Reading the interface of a minibinder against an ESAT-6-like protein

The starting design is a 77-residue minibinder whose two helices, joined by a loop, lie along the helices of its target, an ESAT-6-like protein from Eubacteriales. All structures and binding effects described here come from computer modelling, not measurement.

Target sequence: MPDIKITFAEVRAKNQQIRKHNQTLDDTLKQIKNIINALEADWTSDTSDTIRSKITGMQPKFDSYREVIESYAKFLDNTVEQYETTEGTLQTNAASQFI

Starting design: PTKLERFQERDRQLEEKRARVAERPREVNQLIREIREMGLPAEGLHRAAEATKKSVDIFKTAVDRLLRPVRALIRAQ

Folding the sequences together gives this model.
């Protein structure tokens, strides 16, 4: 077990920020797709169609990475909860030893 | 709005949002570094965030390539 000091509120706050940035990324990617589609109305070529297809084809990768990050954020929340429980148990046990 | 004005607005919007996309994985990577410095297990999270950043870089390059001919059309006006 590494020798660490943990503020559980700080870890939860960082975890929430990670999830928010991940959501902002997803929202911004969607907005870019909409703008690219609007460009298509005014301009298309074989080259631009290829690039648009590449951009669209990347969405499953972003979806997959978002899901992995979300899963690990939940794992981190559980890990912090375990530290809280263990620390509470150790403090209680130490106190009871000196009654 | 004219076709030129629409191209100029789309170019501005895409540049702004591309910059916003690039910032997100940098912020996530910084937060993950801080979590790891606190001694918590975050290697899987780190790997997923690095994969995201790499994909964002490829995405940005594709957007840049899409914008090159649009910018050439704007300059030709």
């Amino acid at each position: 077990m590494p020798d660490i000091k943990i503020t559980f509120a700080e870890v939860r706050a960082k975890n929430q920020q990670i999830r928010k940035h991940n959501q902002t990324l997803d929202d911004t990617l969607k907005q870019i797709k909409n703008i690219i589609n609007a460009l298509e109305a005014d301009w298309t070529s074989d080259t631009s169609d290829t690039i648009r297809s590449k951009i669209t084809g990347m969405q499953p990768k972003f979806d997959s990475y978002r899901e992995v990050i979300e899963s690990y954020a939940k794992f981190l929340d559980n890990t912090v909860e375990q530290y809280e429980t263990t620390e509470g148990t150790l403090q209680t046990n130490a106190a009871s030893q000196f009654i | 709005p004219t076709k030129l004005e629409r191209f100029q607005e789309r170019d501005r919007q895409l540049e702004e949002k591309r910059a916003r996309v690039a910032e997100r994985p940098r912020e996530v990577n910084q937060l993950i570094r801080e979590i790891r410095e606190m001694g918590l297990p975050a290697e899987g999270l780190h790997r997923a965030a690095e994969a995201t950043k790499k994909s964002v870089d490829i995405f940005k390059t594709a957007v840049d390539r899409l914008l090159r001919p649009v910018r050439a059309l704007i300059r030709a006006q």

The binder's first helix runs from target D42, which meets binder K3 and R6, past target Q31 and H21, which hydrogen bond with binder K17 and R24, to target K14, which forms a salt bridge with binder E34. The second helix follows a largely hydrophobic strip that includes target Y72, Y65, F62, I55 and W43. Each variant adds mutations to the running best, which at first is this design.

K17S+L31A is predicted to be strongly damaging and is dropped. Both sites are in the first helix. Binder K17 lies against target T28, Q31 and I32, whereas serine reaches only I32 and leaves the Q31 hydrogen bond to binder R20. Binder L31 covers target K14, Q17 and I18, and alanine keeps only I18. Either truncation could account for the loss.

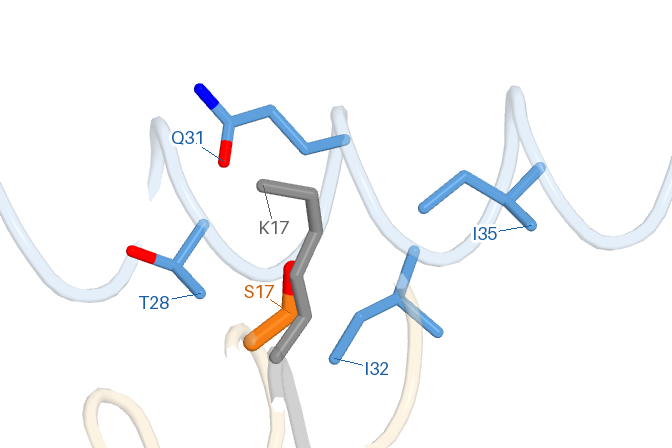
K17S beside target T28, Q31, I32 and I35, with the old side chain gray, the new one orange and target residues blue. Each close-up shows one of several predicted models, with close polar atoms joined by dashes; the description keeps to bonds found in a majority of the models.

R24Y+P41I scores far below the running best, which stands. Binder R24 hydrogen bonds to target H21 and rests against T24 and L25, while binder P41, in the loop, only grazes target F75. The variant cannot be placed reliably on the target, so its contacts are unknown. Losing the arginine's interactions or the proline's restraint on the loop are both plausible causes.

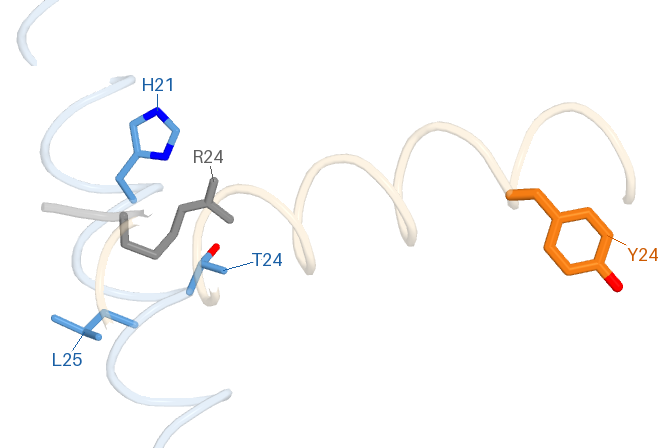
R24Y laid onto the earlier design's pose, with target H21, T24 and L25.

With V28I, the modelled interaction gets stronger, and the variant becomes the running best. Valine and isoleucine at this first-helix site both contact target I18 and H21, so the extra methyl group probably fills the same space more snugly. Elsewhere, binder L14 gains target I36, while binder R20 and T52 lose target T28 and Y65, respectively.

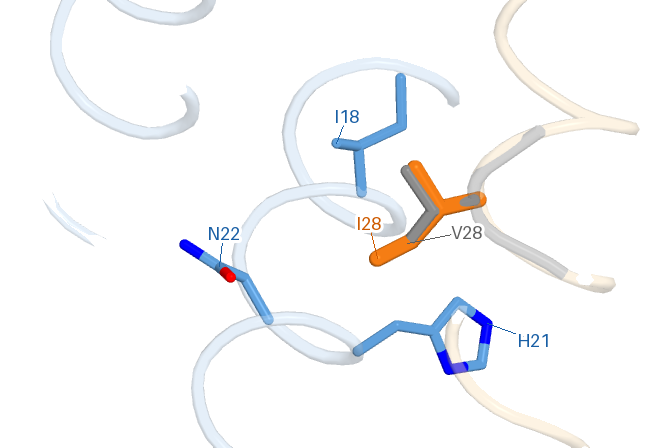
V28I beside target I18, H21 and N22.

I35E+A51L is predicted to destabilize the complex severely and is discarded. Binder I35, late in the first helix, sits against target K14 and L76, and binder A51, in the second, meets target Y65. No dependable arrangement emerges for the variant. Burying a carboxylate beside a leucine could be costly even with a lysine nearby, but the two mutations are not separated.

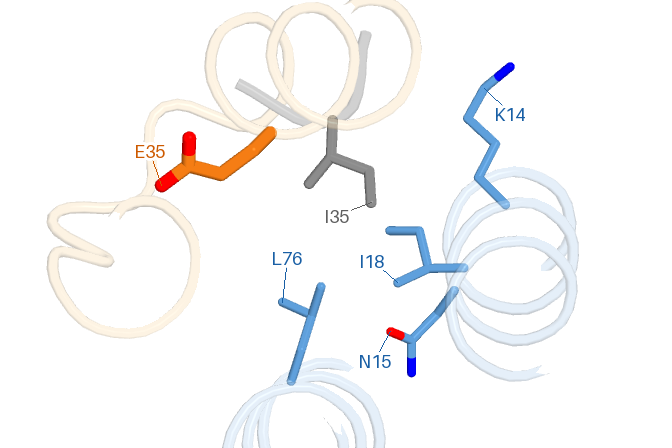
I35E superimposed on the earlier design's pose, with target K14, N15, I18 and L76.

F59H+P69A scores above the running best and replaces it. In the second helix, histidine keeps the phenylalanine's partners, target L29, I32, I55, M58 and F62, and alanine keeps the proline's contact with target W43. Among other small adjustments, binder I28 gains target N22 and binder V63 gains target I55. Removing a proline may let the helix settle better, although neither mutation can be credited alone.

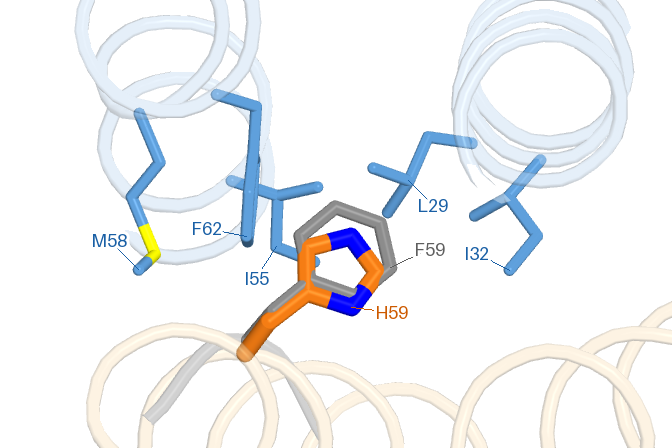
F59H among target L29, I32, I55, M58 and F62.

R18I+A51F is predicted to be harmless but no help, so it is not kept. Binder position 18 only skims target I32 with either side chain, and phenylalanine at binder position 51 meets target Y65 as alanine does. That site evidently has room for bulk, which points to I35E as the likelier problem in I35E+A51L.

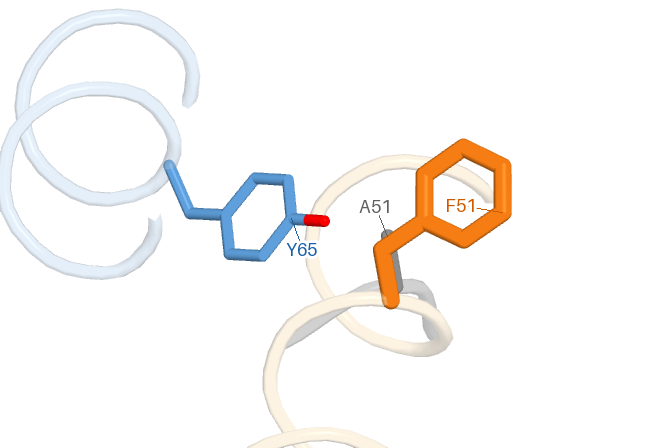
A51F beside target Y65.

With K3T+L31V, the modelled interaction gets much weaker, and neither mutation is retained. Binder K3 hydrogen bonds to the backbone of target D42, whereas threonine finds no consistent partner. Valine at binder position 31 holds target K14 and I18 but loses Q17. Both variants that shorten L31 fare badly, suggesting that its reach matters, though each also removes a lysine's hydrogen bond.

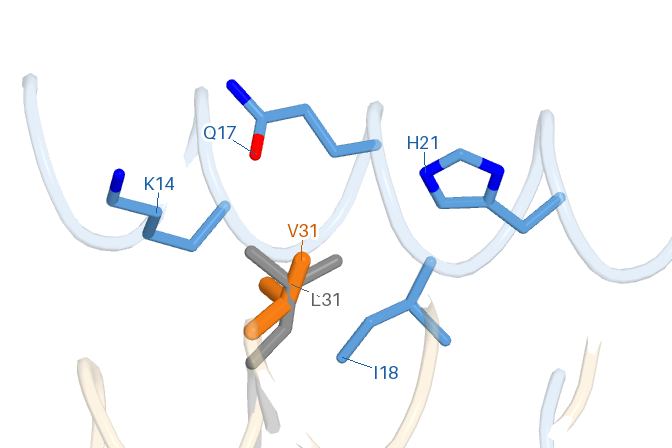
L31V beside target K14, Q17, I18 and H21.

R20K scores about level with the running best, which stays in place. The arginine, in the first helix, only brushes target T24 and T28, and lysine settles more closely against T28. Exchanging one long, positive side chain for another seems to matter little at this peripheral site.

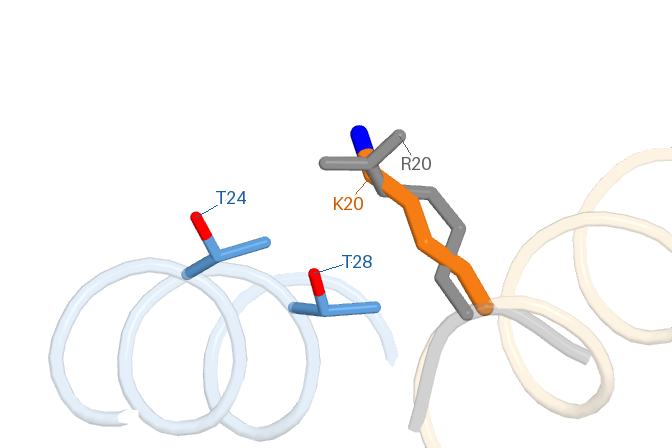
R20K beside target T24 and T28.

I32E+L73A is predicted to be very harmful and is set aside. Binder I32 makes marginal contact with target I18, which glutamate gives up. Near the end of the second helix, binder L73 leans on target W43, a ring that alanine hardly reaches. The binder also shifts, and its K17 loses target T28. Uncovering the tryptophan is a plausible cost, as is adding charge near a hydrophobic surface.

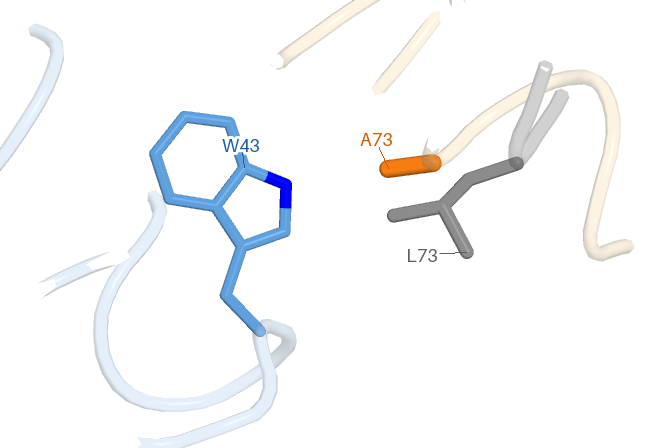
L73A beside target W43.

L40R+L45I falls far below the running best in the predictions and is not adopted. Binder L40, in the loop, contacts target V11 and Y83, while arginine makes no lasting contact. Binder L45, early in the second helix, lies against target I69 and Y72, but isoleucine meets L76 instead as the binder moves. A charge in the loop or a branch close to the helix backbone could each unsettle this hydrophobic end of the interface.

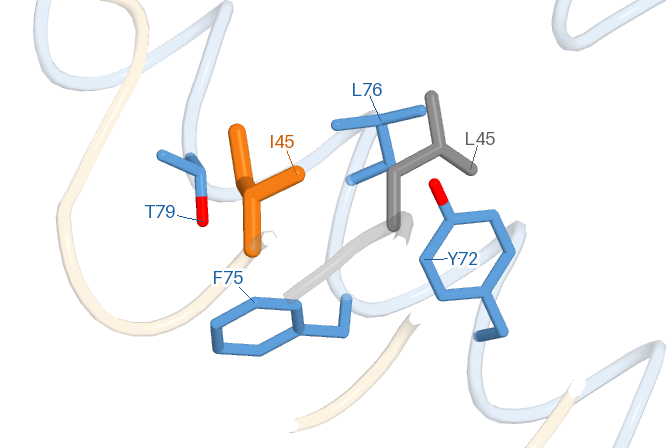
L45I with the old binder laid onto the new pose, beside target Y72, F75, L76 and T79.

K17L+I58Y is predicted to destabilize the complex greatly, leaving the running best unchanged. Leucine preserves the lysine's contacts with target T28, Q31 and I32 but cannot hydrogen bond to Q31. In the second helix, tyrosine extends from target M58, the isoleucine's partner, to K61, F62 and Y65. Touching more of the target is not enough: the lysine's polar tip may be missed, or the tyrosine may crowd the interface.

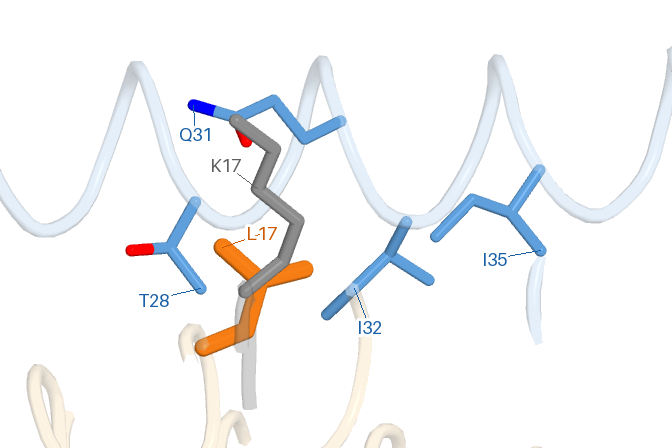
K17L beside target T28, Q31, I32 and I35.

With E27Y+G44L, the modelled interaction gets weaker, and the pair is dropped. Tyrosine in the first helix meets target H21, as glutamate does. Binder G44, early in the second helix, scarcely reaches target Y72, whereas leucine engages F75. The binder repositions and its L45 loses target I69, so the added bulk may win new contacts at the expense of established ones.

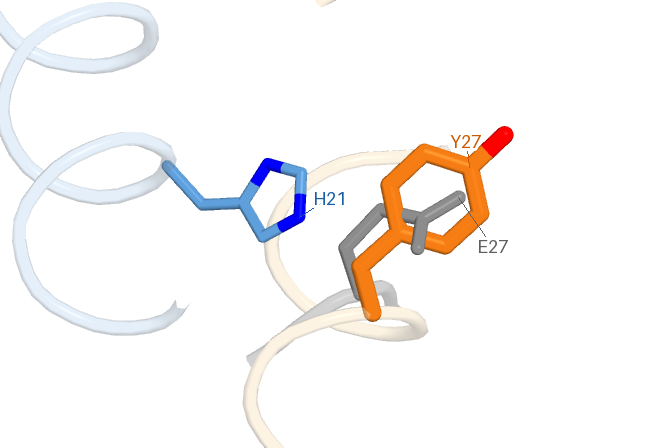
E27Y beside target H21.

A62G is predicted to be tolerated, with no gain to carry forward. The alanine's methyl group, in the second helix, rests on target I55, and glycine leaves only faint contact with target I51 and I55. That methyl group appears to contribute little.

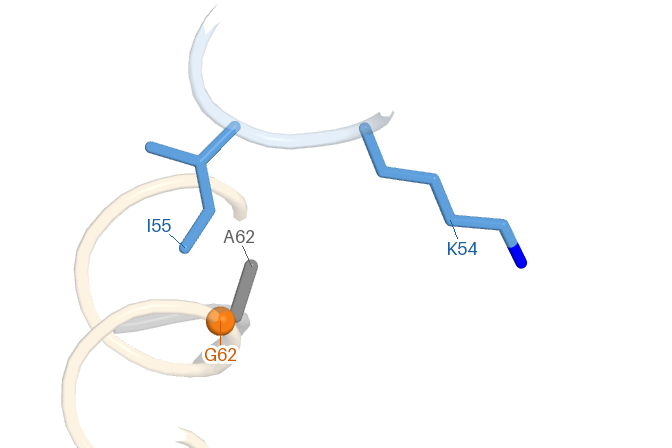
A62G beside target K54 and I55.

R24V+L40D is predicted to be highly damaging and is discarded. Binder R24 lies along target H21, T24 and L25, and binder L40 against target V11 and Y83, but the variant's placement is too uncertain to give new contacts. The result echoes earlier variants that replace R24 or put a charge at position 40, without showing which matters more.

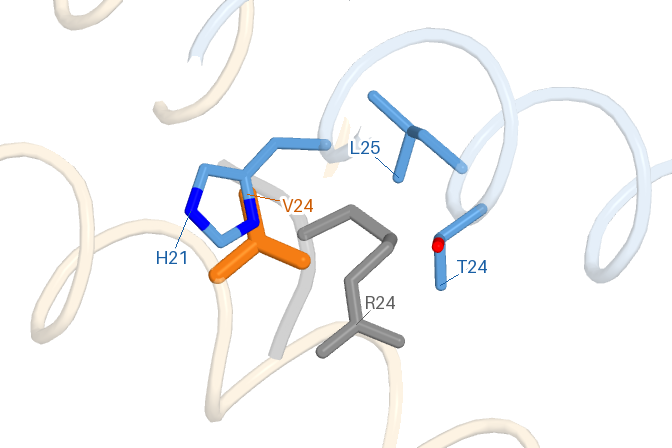
R24V beside target H21, T24 and L25.

K3R leaves the modelled interaction essentially unchanged, so the lysine stays. Arginine makes less close contact with target D42 but preserves the hydrogen bond to its backbone. Together with the earlier threonine variant, this is consistent with the start of the first helix favoring a long hydrogen-bond donor.

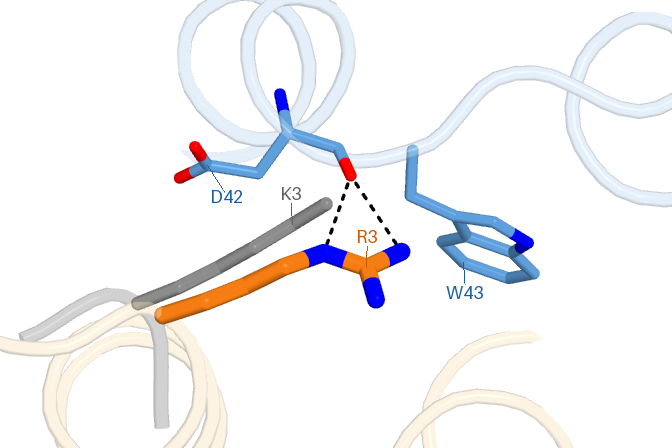
K3R beside target D42 and W43.

K17A scores far below the running best and is not kept. Alanine retains target I32 but loses T28 and Q31, including the hydrogen bond. Binder R20 again bonds to target Q31 without making up the loss. This single mutation isolates the importance of binder K17. Serine and alanine lack its length and leucine lacks its amino group, so the site probably needs both reach and a polar tip.

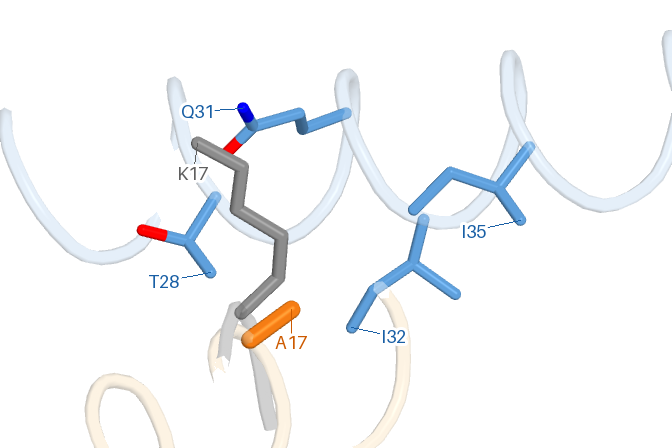
K17A beside target T28, Q31, I32 and I35.

L40V+S55Q is predicted to stabilize the complex and becomes the running best. In the loop, valine gives up target Y83 and only lightly touches V11 and L76, but it remains nonpolar, unlike the arginine and aspartate tried there. In the second helix, serine meets only target F62, whereas glutamine stretches across K61, F62 and Y65. That wider coverage is a plausible source of the gain, though neither mutation is tested alone.

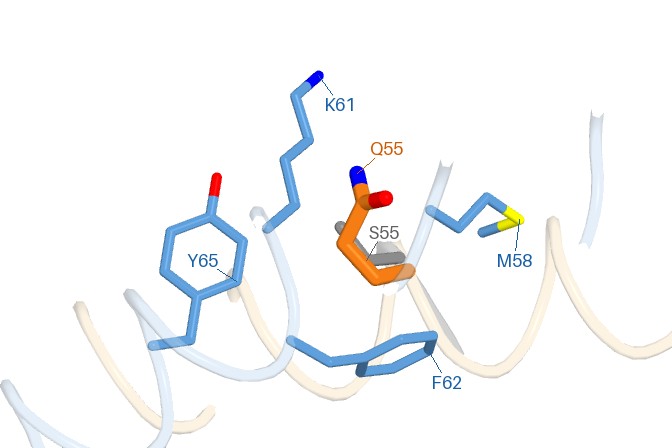
S55Q beside target M58, K61, F62 and Y65.

L4M+V21A is predicted to be neutral and is not carried forward. Binder L4 is at the fringe of target W43, and methionine has no regular partner. Binder V21 sits against target L25, T28 and L29, while alanine only grazes L25, T28 and I32. The contacts do not explain why this loss of packing costs so little.

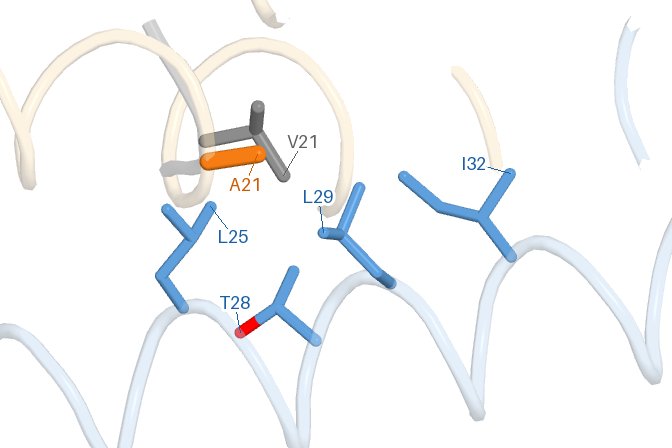
V21A beside target L25, T28, L29 and I32.

The best design overall carries V28I+L40V+S55Q+F59H+P69A. It scores far above the starting design, and its interface is predicted with confidence.

Final design: PTKLERFQERDRQLEEKRARVAERPREINQLIREIREMGVPAEGLHRAAEATKKQVDIHKTAVDRLLRAVRALIRAQ

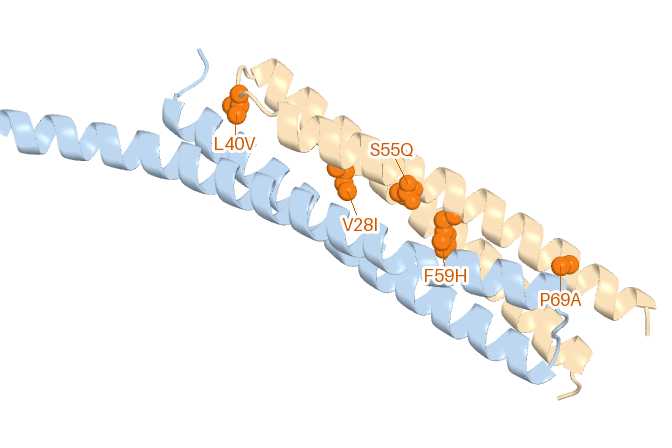
The whole final complex, with the target pale blue, the binder pale orange and side chains that differ from the start as orange spheres.

Against this target, the predictions favor two helices that cover a long hydrophobic surface, with long polar side chains alongside. The clearest requirement is binder K17, spanning target T28 and I32 and hydrogen bonding to Q31. The clearest gain is isoleucine at binder position 28, against target I18 and H21. Paired mutations give less direct support for lysine or arginine at binder position 3 by target D42, binder R24 by target H21, and sizeable nonpolar side chains at binder L31, I35, L45 and L73, facing target I18, L76, Y72 and W43, respectively. They also favor binder Q55 and H59 around target F62, together with the accompanying binder V40 and A69.

Binder positions 4, 18, 20, 21, 51 and 62 look more forgiving. The changes to avoid are shortening binder K17 and, less certainly, removing its polar tip, replacing R24, trimming L31 or L73, or placing charges at binder positions 32, 35 and 40. Added bulk is not favored merely because it reaches more of the target.